# Side-chain replacements in a minibinder against YlxR

The target was the uncharacterized protein YlxR from Bacillus subtilis.

Target sequence: MNKHKKIPLRKCVVTGEMKPKKELIRVVRSKEGEISVDPTGKKNGRGAYLTLDKECILAAKKKNTLQNQFQSQIDDQIFDELLELAEKVKK

Starting minibinder sequence: SIKAMLMYYFGLSEKQAERYYRIIYRKIKRDLGGMPPSDDDYMDYMSNFLVENGLYDPKYELQ

Modelled complex:
């Protein structure tokens, strides 16, 4: 029932929480079917946002959350990239 | 709706929103390859389109 205006939140696909973009990382599936990490949010395609922390990323991997979102296999490299980004933000 | 979201989140007038929503919708349909868009996809496409066309301040993308 919450209404928040003027601040564009996105939904973490693992937790269902609405969060500011700066707390999330976008993964995108292009129209050609390529999956990539999209730190700027500028890549075209179907997007999915994850909370940028290790537990959320590992949960997404274990539960196949991104595979379900994109209806596609997800290369392990994607999760490695996400984990690296989460480690950098921790500091 | 796309039109309402353009007005509410991006500050477009109704006239501007009517002008652009069909273009944005077609781009989304083309780019998603038949996958249904999420609300976040609509938001991202609106934001990126408006930034690319000089209708929205790109510093909003730094959140």
């Amino acid at each position: 029932m919450n209404k928040h205006k003027k601040i564009p939140l996105r939904k973490c696909v693992v937790t269902g929480e609405m969060k500011p973009k700066k707390e999330l990382i976008r993964v995108v599936r292009s129209k050609e079917g390529e999956i990539s990490v999209d730190p700027t949010g500028k890549k075209n395609g179907r997007g999915a946002y994850l909370t940028l922390d290790k537990e959320c990323i590992l949960a997404a991997k274990k539960k196949n959350t991104l595979q379900n979102q994109f209806q596609s296999q997800i290369d392990d490299q994607i999760f490695d990239e996400l984990l690296e980004l989460a480690e950098k933000v921790k500091k | 709706s796309i039109k309402a979201m353009l007005m509410y989140y991006f500050g477009l007038s109704e006239k501007q929103a009517e002008r652009y929503y069909r273009i944005i919708y077609r781009k989304i349909k083309r780019d998603l390859g038949g996958m249904p868009p999420s609300d976040d996809d609509y938001m991202d496409y609106m934001s990126n389109f408006l930034v690319e066309n000089g209708l929205y301040d790109p510093k909003y993308e730094l959140q």

All structures and effects on binding were computed, not measured.

## Trial 1

The binder received Tyr9Phe, Asp40Asn and Leu62Gln. In helix 1, Tyr9 had grazed target His4 and Ile7. In helix 3, Asp40 had rested against target Arg10 and Tyr49 and hydrogen-bonded to the Lys11 backbone. Leu62, in the C-terminal tail, had lacked a stable contact.

The variant ranked about level with the starting design, which remained the parent. Phe9 made a backbone hydrogen bond to target His4. Asn40 preserved the aspartate's contacts, suggesting that they did not require a negative charge.

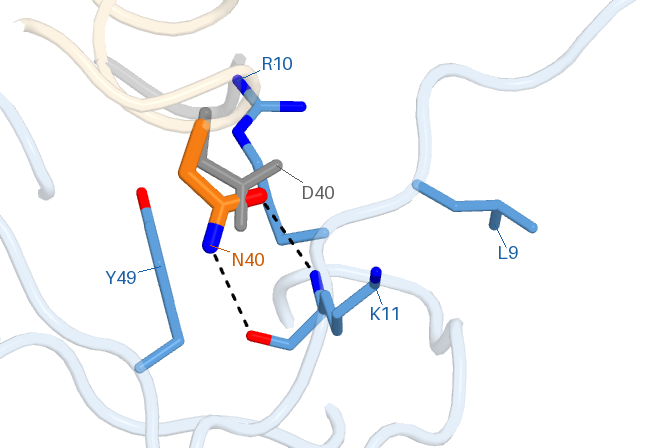
Asp40Asn beside target Leu9, Arg10, Lys11 and Tyr49, with the old side chain gray, the new one orange and target residues blue. Only one of the repeated predictions is pictured each time, with dashes for its possible hydrogen bonds; the text counts only contacts that most of the models share.

## Trial 2

This trial combined Lys27Asn, Pro37Asp and Asn48Gln. Lys27 in helix 2 had brushed target Asn44, and Pro37 in the following loop had brushed target Arg46. Asn48 in helix 3 had hydrogen-bonded to the backbone of target Gly41.

The design ranked far lower and was discarded. No reliable pose emerged, so contacts could not explain the loss.

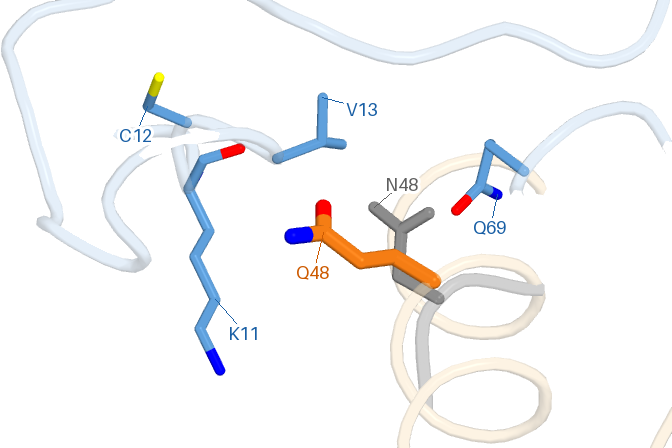
Asn48Gln with target Lys11, Cys12, Val13 and Gln69, the parent superposed on the new pose.

## Trial 3

Met35Ile, Tyr60Glu and Gln63Asp altered the binder's central loop and tail. Met35 had lain against target Arg29 and Arg46. Tyr60 had lightly touched target Ile7 and Pro8, as Gln63 had target Lys22.

The ranking was essentially unchanged, and the parent stayed. Ile35 retained only target Arg46, Glu60 met target Pro8, and Asp63 made a backbone hydrogen bond to target Lys22. Binder Glu61 lost its salt bridge to target Lys21, so gains and losses may have cancelled.

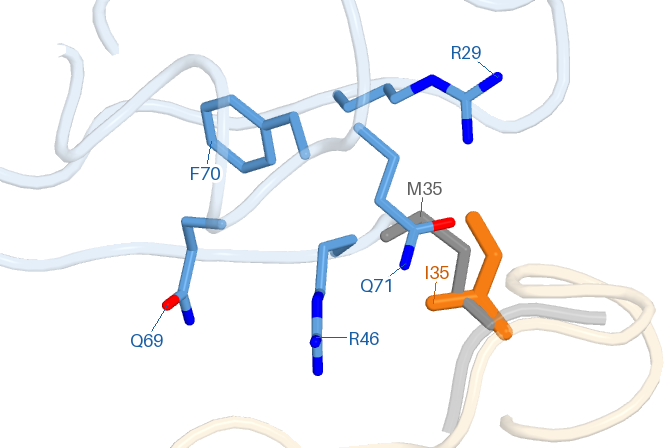
Met35Ile among target Arg29, Arg46, Gln69, Phe70 and Gln71.

## Trial 4

The replacements were Tyr8Gln, Ser38Tyr and Met43Lys. Tyr8 in helix 1 had leaned on target Lys5, loop residue Ser38 had grazed target Arg46, and Met43 in helix 3 had contacted target Arg10.

This combination ranked far lower than the parent, and could not be placed confidently on the target. A lysine near target Arg10 might have been repelled, but the other replacements could equally have been responsible.

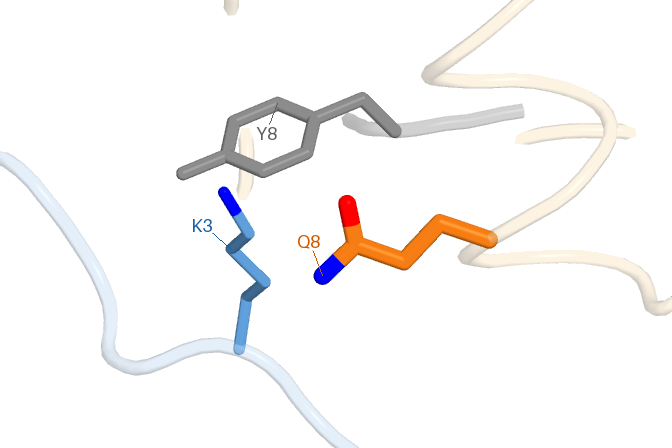
Tyr8Gln near target Lys3, with the parent overlaid on the new pose.

## Trial 5

Asp31Tyr, Pro36Gln and Gln63Tyr were introduced together. Asp31 in helix 2 had packed against target Asn44, loop residue Pro36 had made a backbone hydrogen bond to target Arg46, and Gln63 had skimmed target Lys22.

The variant ranked lower and was dropped. Tyr31 and Gln36 kept their predecessors' contacts, and Tyr63 added hydrogen bonds to target Lys6 and Arg10. However, binder Met43 and Tyr45 lost their packing against target Arg10 and Asn44, respectively, which may have outweighed these bonds and new salt bridges elsewhere.

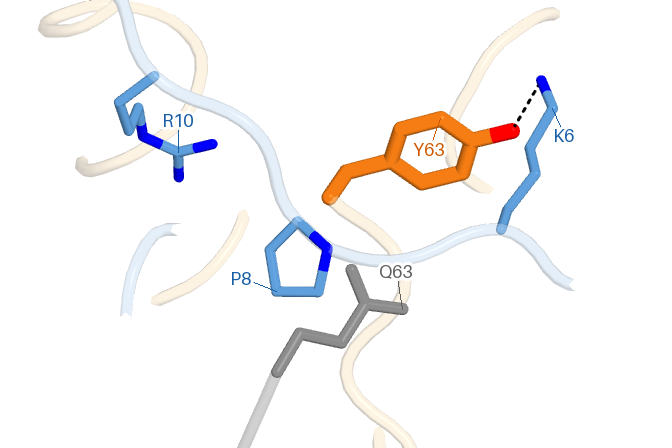
Gln63Tyr with target Lys6, Pro8 and Arg10, the parent superposed on the new pose.

## Trial 6

The binder received Pro36Lys, Ser38Thr and Ser47Arg. Pro36 had bonded through its backbone to target Arg46, which Ser38 had only brushed. Ser47 in helix 3 had lacked a consistent target partner.

The design ranked far higher and became the parent. Lys36 kept the backbone bond, Thr38 grazed target Arg46 and Gln69, and binder Tyr45 gained packing against target Gly45. Arg47 lay near target Lys21, normally an unfavorable pairing of like charges. The contacts did not explain so large a gain, and no replacement could be credited alone.

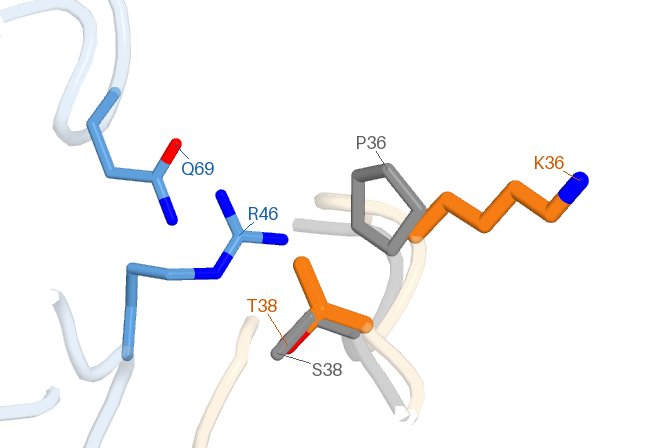
Pro36Lys and Ser38Thr beside target Arg46 and Gln69.

## Trial 7

Next came Leu32Ile, Gly34Ala and Leu62Gln. Leu32 in helix 2 had rested on target Gly45 and Arg46, while loop residue Gly34 had made no lasting contact. In this parent, Leu62 had lain along target Lys5, Lys6 and Ile7, pairing backbones with Lys6.

The parent was retained, as the variant ranked lower. Ile32 kept the same partners, Ala34 found none, and Gln62 merely grazed target Ile7. Branching closer to the backbone at position 32, or losing glycine's flexibility, may have strained the turn out of helix 2, though neither was tested alone.

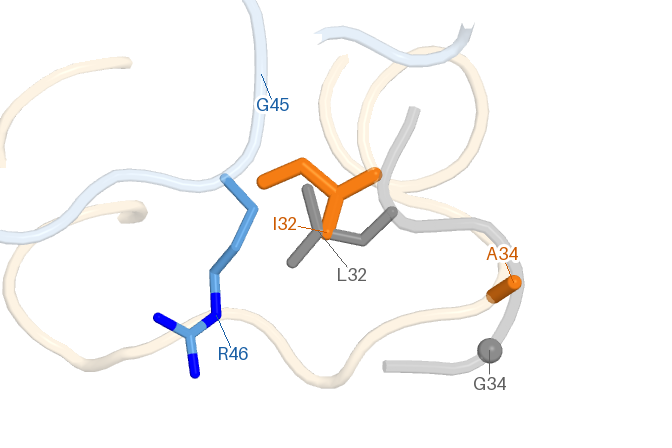
Leu32Ile and Gly34Ala near target Gly45 and Arg46.

## Trial 8

Asp40Asn and Leu62Gln were joined by Tyr42Val. Asp40 had contacted target Arg10 and the Lys11 backbone, and Leu62 had run along target Lys5 to Ile7. Tyr42 in helix 3 had not steadily engaged the target.

Ranking slightly higher, this design became the parent. Asn40 added packing against target Tyr49, while Val42 and Gln62 had no stable partners. The hydrogen bond from binder Asn48 moved from the backbone of target Gly41 to that of Lys42. The source of the small gain was unclear, but the leucine's contacts appeared dispensable.

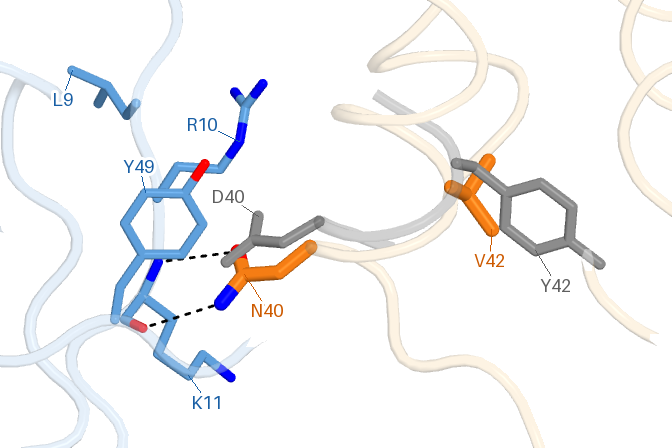
Asp40Asn and Tyr42Val with target Leu9, Arg10, Lys11 and Tyr49.

## Trial 9

This trial combined Tyr9Phe with the tail replacements Pro58Glu and Tyr60Asp. Tyr9 had covered target Ile7, Pro8 and Leu9 and made a backbone hydrogen bond to His4. Pro58 had lacked a regular partner, and Tyr60 had lain against target Lys3 and His4.

The result ranked slightly higher, and all three replacements were carried forward. Phe9 packed against target Pro8 and Leu9, Glu58 formed a salt bridge with target Lys42, and Asp60 skimmed target Lys3, Lys5 and Lys6. A more acidic tail plausibly suited this lysine-rich surface, although its effect was not isolated.

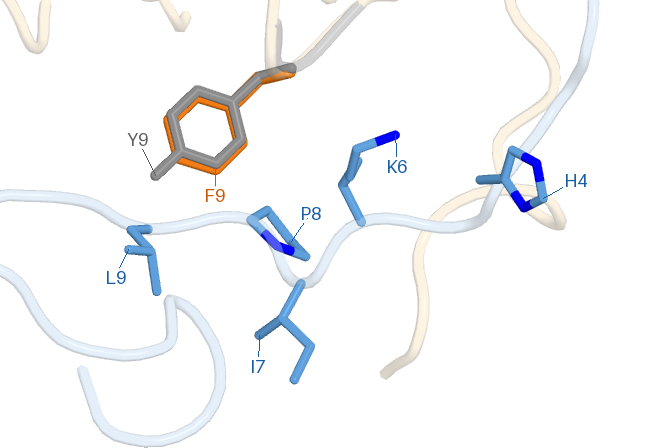
Tyr9Phe beside target His4, Lys6, Ile7, Pro8 and Leu9.

## Trial 10

Arg47Ser, Asp60Tyr and Gln62Leu restored starting residues. Arg47 had sat near target Lys21, Asp60 had brushed the target's N-terminal lysines, and Gln62 had made no persistent contact.

The variant ranked slightly lower and was not kept. Ser47 only grazed target Arg10, and Tyr60 and Leu62 made similarly marginal contacts. Removing the like-charge pairing brought no net benefit, suggesting that Arg47 had been no great liability.

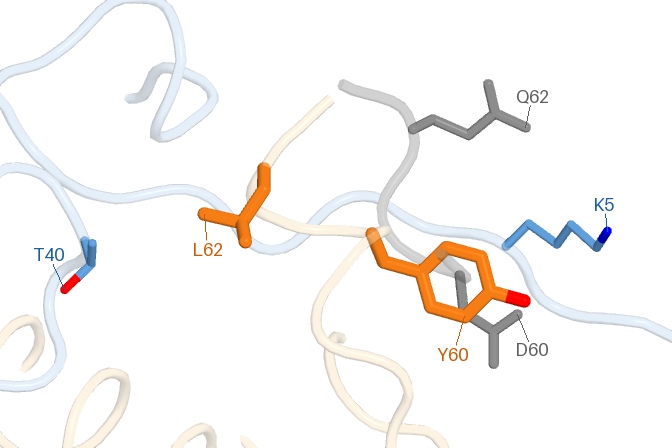
Asp60Tyr and Gln62Leu with target Lys5 and Thr40, the parent overlaid on the new pose.

## Trial 11

The replacements were Phe9Asp, Lys27Asn and Asp44Trp. Phe9 had covered target Pro8 and Leu9, and Lys27 had grazed target Asn44. Asp44 in helix 3 had formed salt bridges with target Arg10 and Arg26 and a hydrogen bond with Tyr49.

This design ranked far lower than the parent. The pose shifted, leaving Trp44 against target Arg26 and the Gly41 to Asn44 loop, Asp9 against target Lys5, and Asn27 disengaged. Exchanging an arginine-paired carboxylate for a bulky neutral ring was a likely cause, though the loss of nonpolar packing at position 9 may have contributed. Lys27Asn, shared with trial 2, also remained suspect.

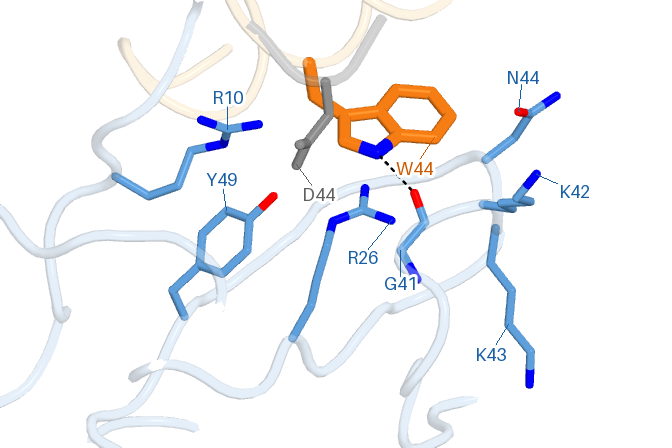
Asp44Trp among target Arg10, Arg26, Tyr49 and residues Gly41 to Asn44.

## Trial 12

Asn40Asp accompanied Asp60Tyr and Gln62Leu. Asn40 had contacted target Arg10, Tyr49 and the Lys11 backbone, whereas Asp60 had touched the target only lightly and Gln62 not steadily.

The variant ranked on a par with the parent, which was kept. Asp40 retained target Arg10 and Lys11, and both Tyr60 and Leu62 paired backbones with target Lys6. Losses elsewhere, including the salt bridge from binder Glu58, may have offset these bonds. Comparison with trial 10 hinted at a small advantage for Arg47, although position 40 also differed.

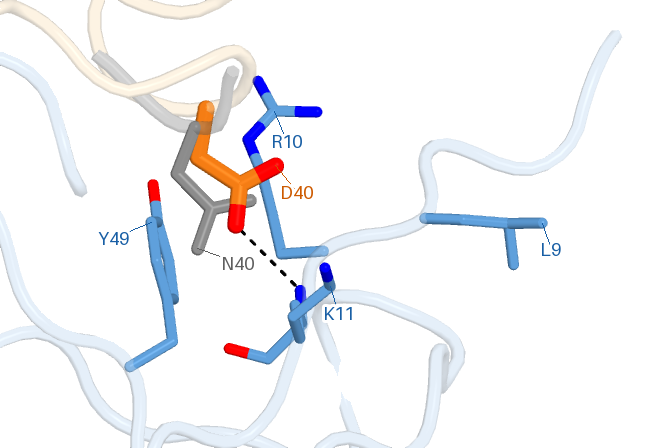
Asn40Asp beside target Leu9, Arg10, Lys11 and Tyr49.

## Trial 13

The binder received Leu32Ile, Lys36Pro and Phe49Tyr. Leu32 had rested on target Gly45 and Arg46, and the Lys36 backbone had bonded to that arginine. Phe49 in helix 3 had lacked a stable target contact.

The combination ranked lower and was set aside. Ile32 and Pro36 preserved the earlier contacts, and Tyr49 gained none. Binder Phe9 lost its packing against target Pro8, but the contacts offered no clear explanation.

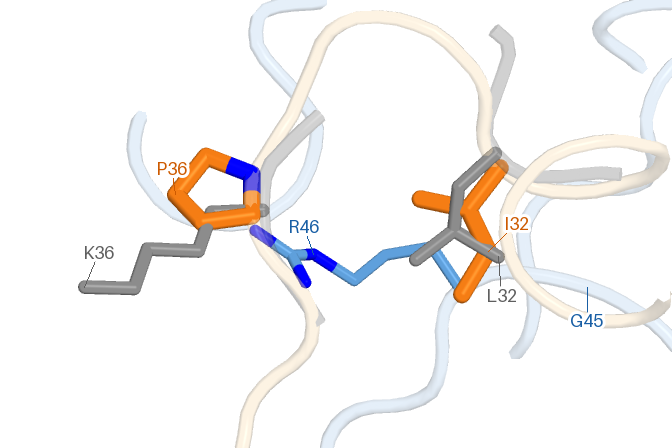
Leu32Ile and Lys36Pro near target Gly45 and Arg46.

## Trial 14

Leu32Ile and Lys36Pro were paired instead with Asp60Tyr. Leu32 had contacted target Gly45 and Arg46, Lys36 had bonded to the latter, and Asp60 had skimmed target Lys3, Lys5 and Lys6.

The ranking hardly moved, and the parent stood. Positions 32 and 36 kept their partners, Tyr60 met target His4, and binder Phe9 again lost target Pro8. The drop in trial 13 therefore may have reflected Phe49Tyr, unless Tyr60 compensated here. Lys36 alone also seemed unlikely to explain the gain in trial 6.

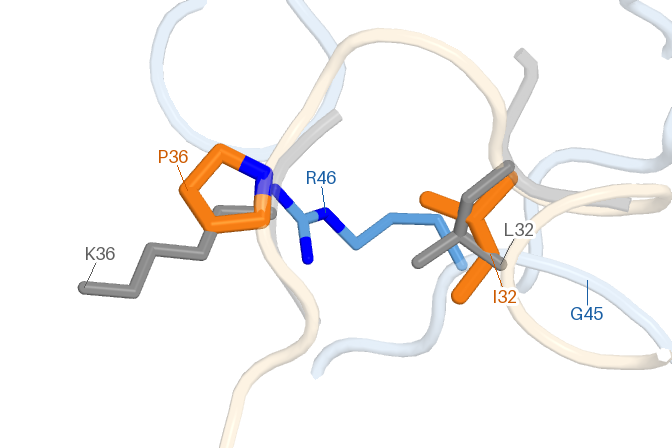
Leu32Ile and Lys36Pro with target Gly45 and Arg46.

## Final design and target preferences

The best design came from trial 9 and ranked far higher than the start, with a confidently predicted interface. It carried Tyr9Phe, Pro36Lys, Ser38Thr, Asp40Asn, Tyr42Val, Ser47Arg, Pro58Glu, Tyr60Asp and Leu62Gln.

Final sequence: SIKAMLMYFFGLSEKQAERYYRIIYRKIKRDLGGMKPTDNDVMDYMRNFLVENGLYDEKDEQQ

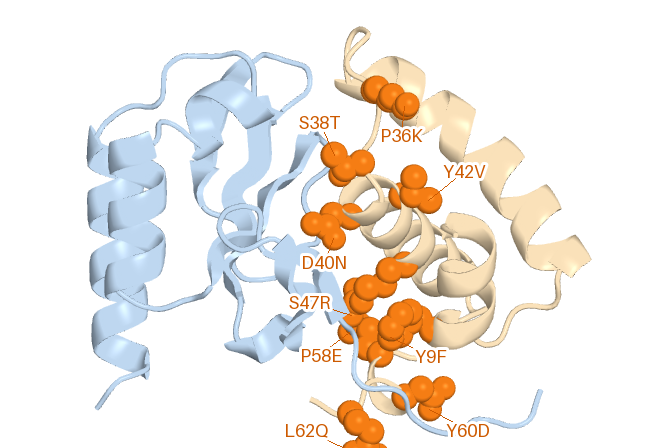
The final complex, with the target pale blue, the binder pale orange and side chains differing from the start as orange spheres.

The predictions favored an interface centered on binder helix 3, with carboxylates facing target arginines: Asp41 with Arg46, and Asp44 with Arg10 and Arg26. Binder position 40 accepted either Asn or Asp against the target Lys11 backbone, while binder Tyr45 and Asn48 supplied hydrogen bonds to the backbone of the target's Gly41 to Gly45 loop.

Around this center, favored designs placed nonpolar Leu32 and Met35 against target Arg46, held that arginine with the backbone of position 36, and presented aromatic residues at positions 8 and 9 to the target's N-terminal segment. Lys36, Thr38 and Arg47 gave the largest predicted gain as a group. An acidic tail accompanied a slight gain, whereas extra tail contacts did not reliably help.

The predictions argued against combinations that put bulk in place of binder Asp44, removed the aromatic ring at position 8 or 9, set a lysine at position 43, or included Lys27Asn. Gly34Ala and Phe49Tyr also warranted caution despite lacking stable target contacts. Each of these warnings rested on replacements tested in groups.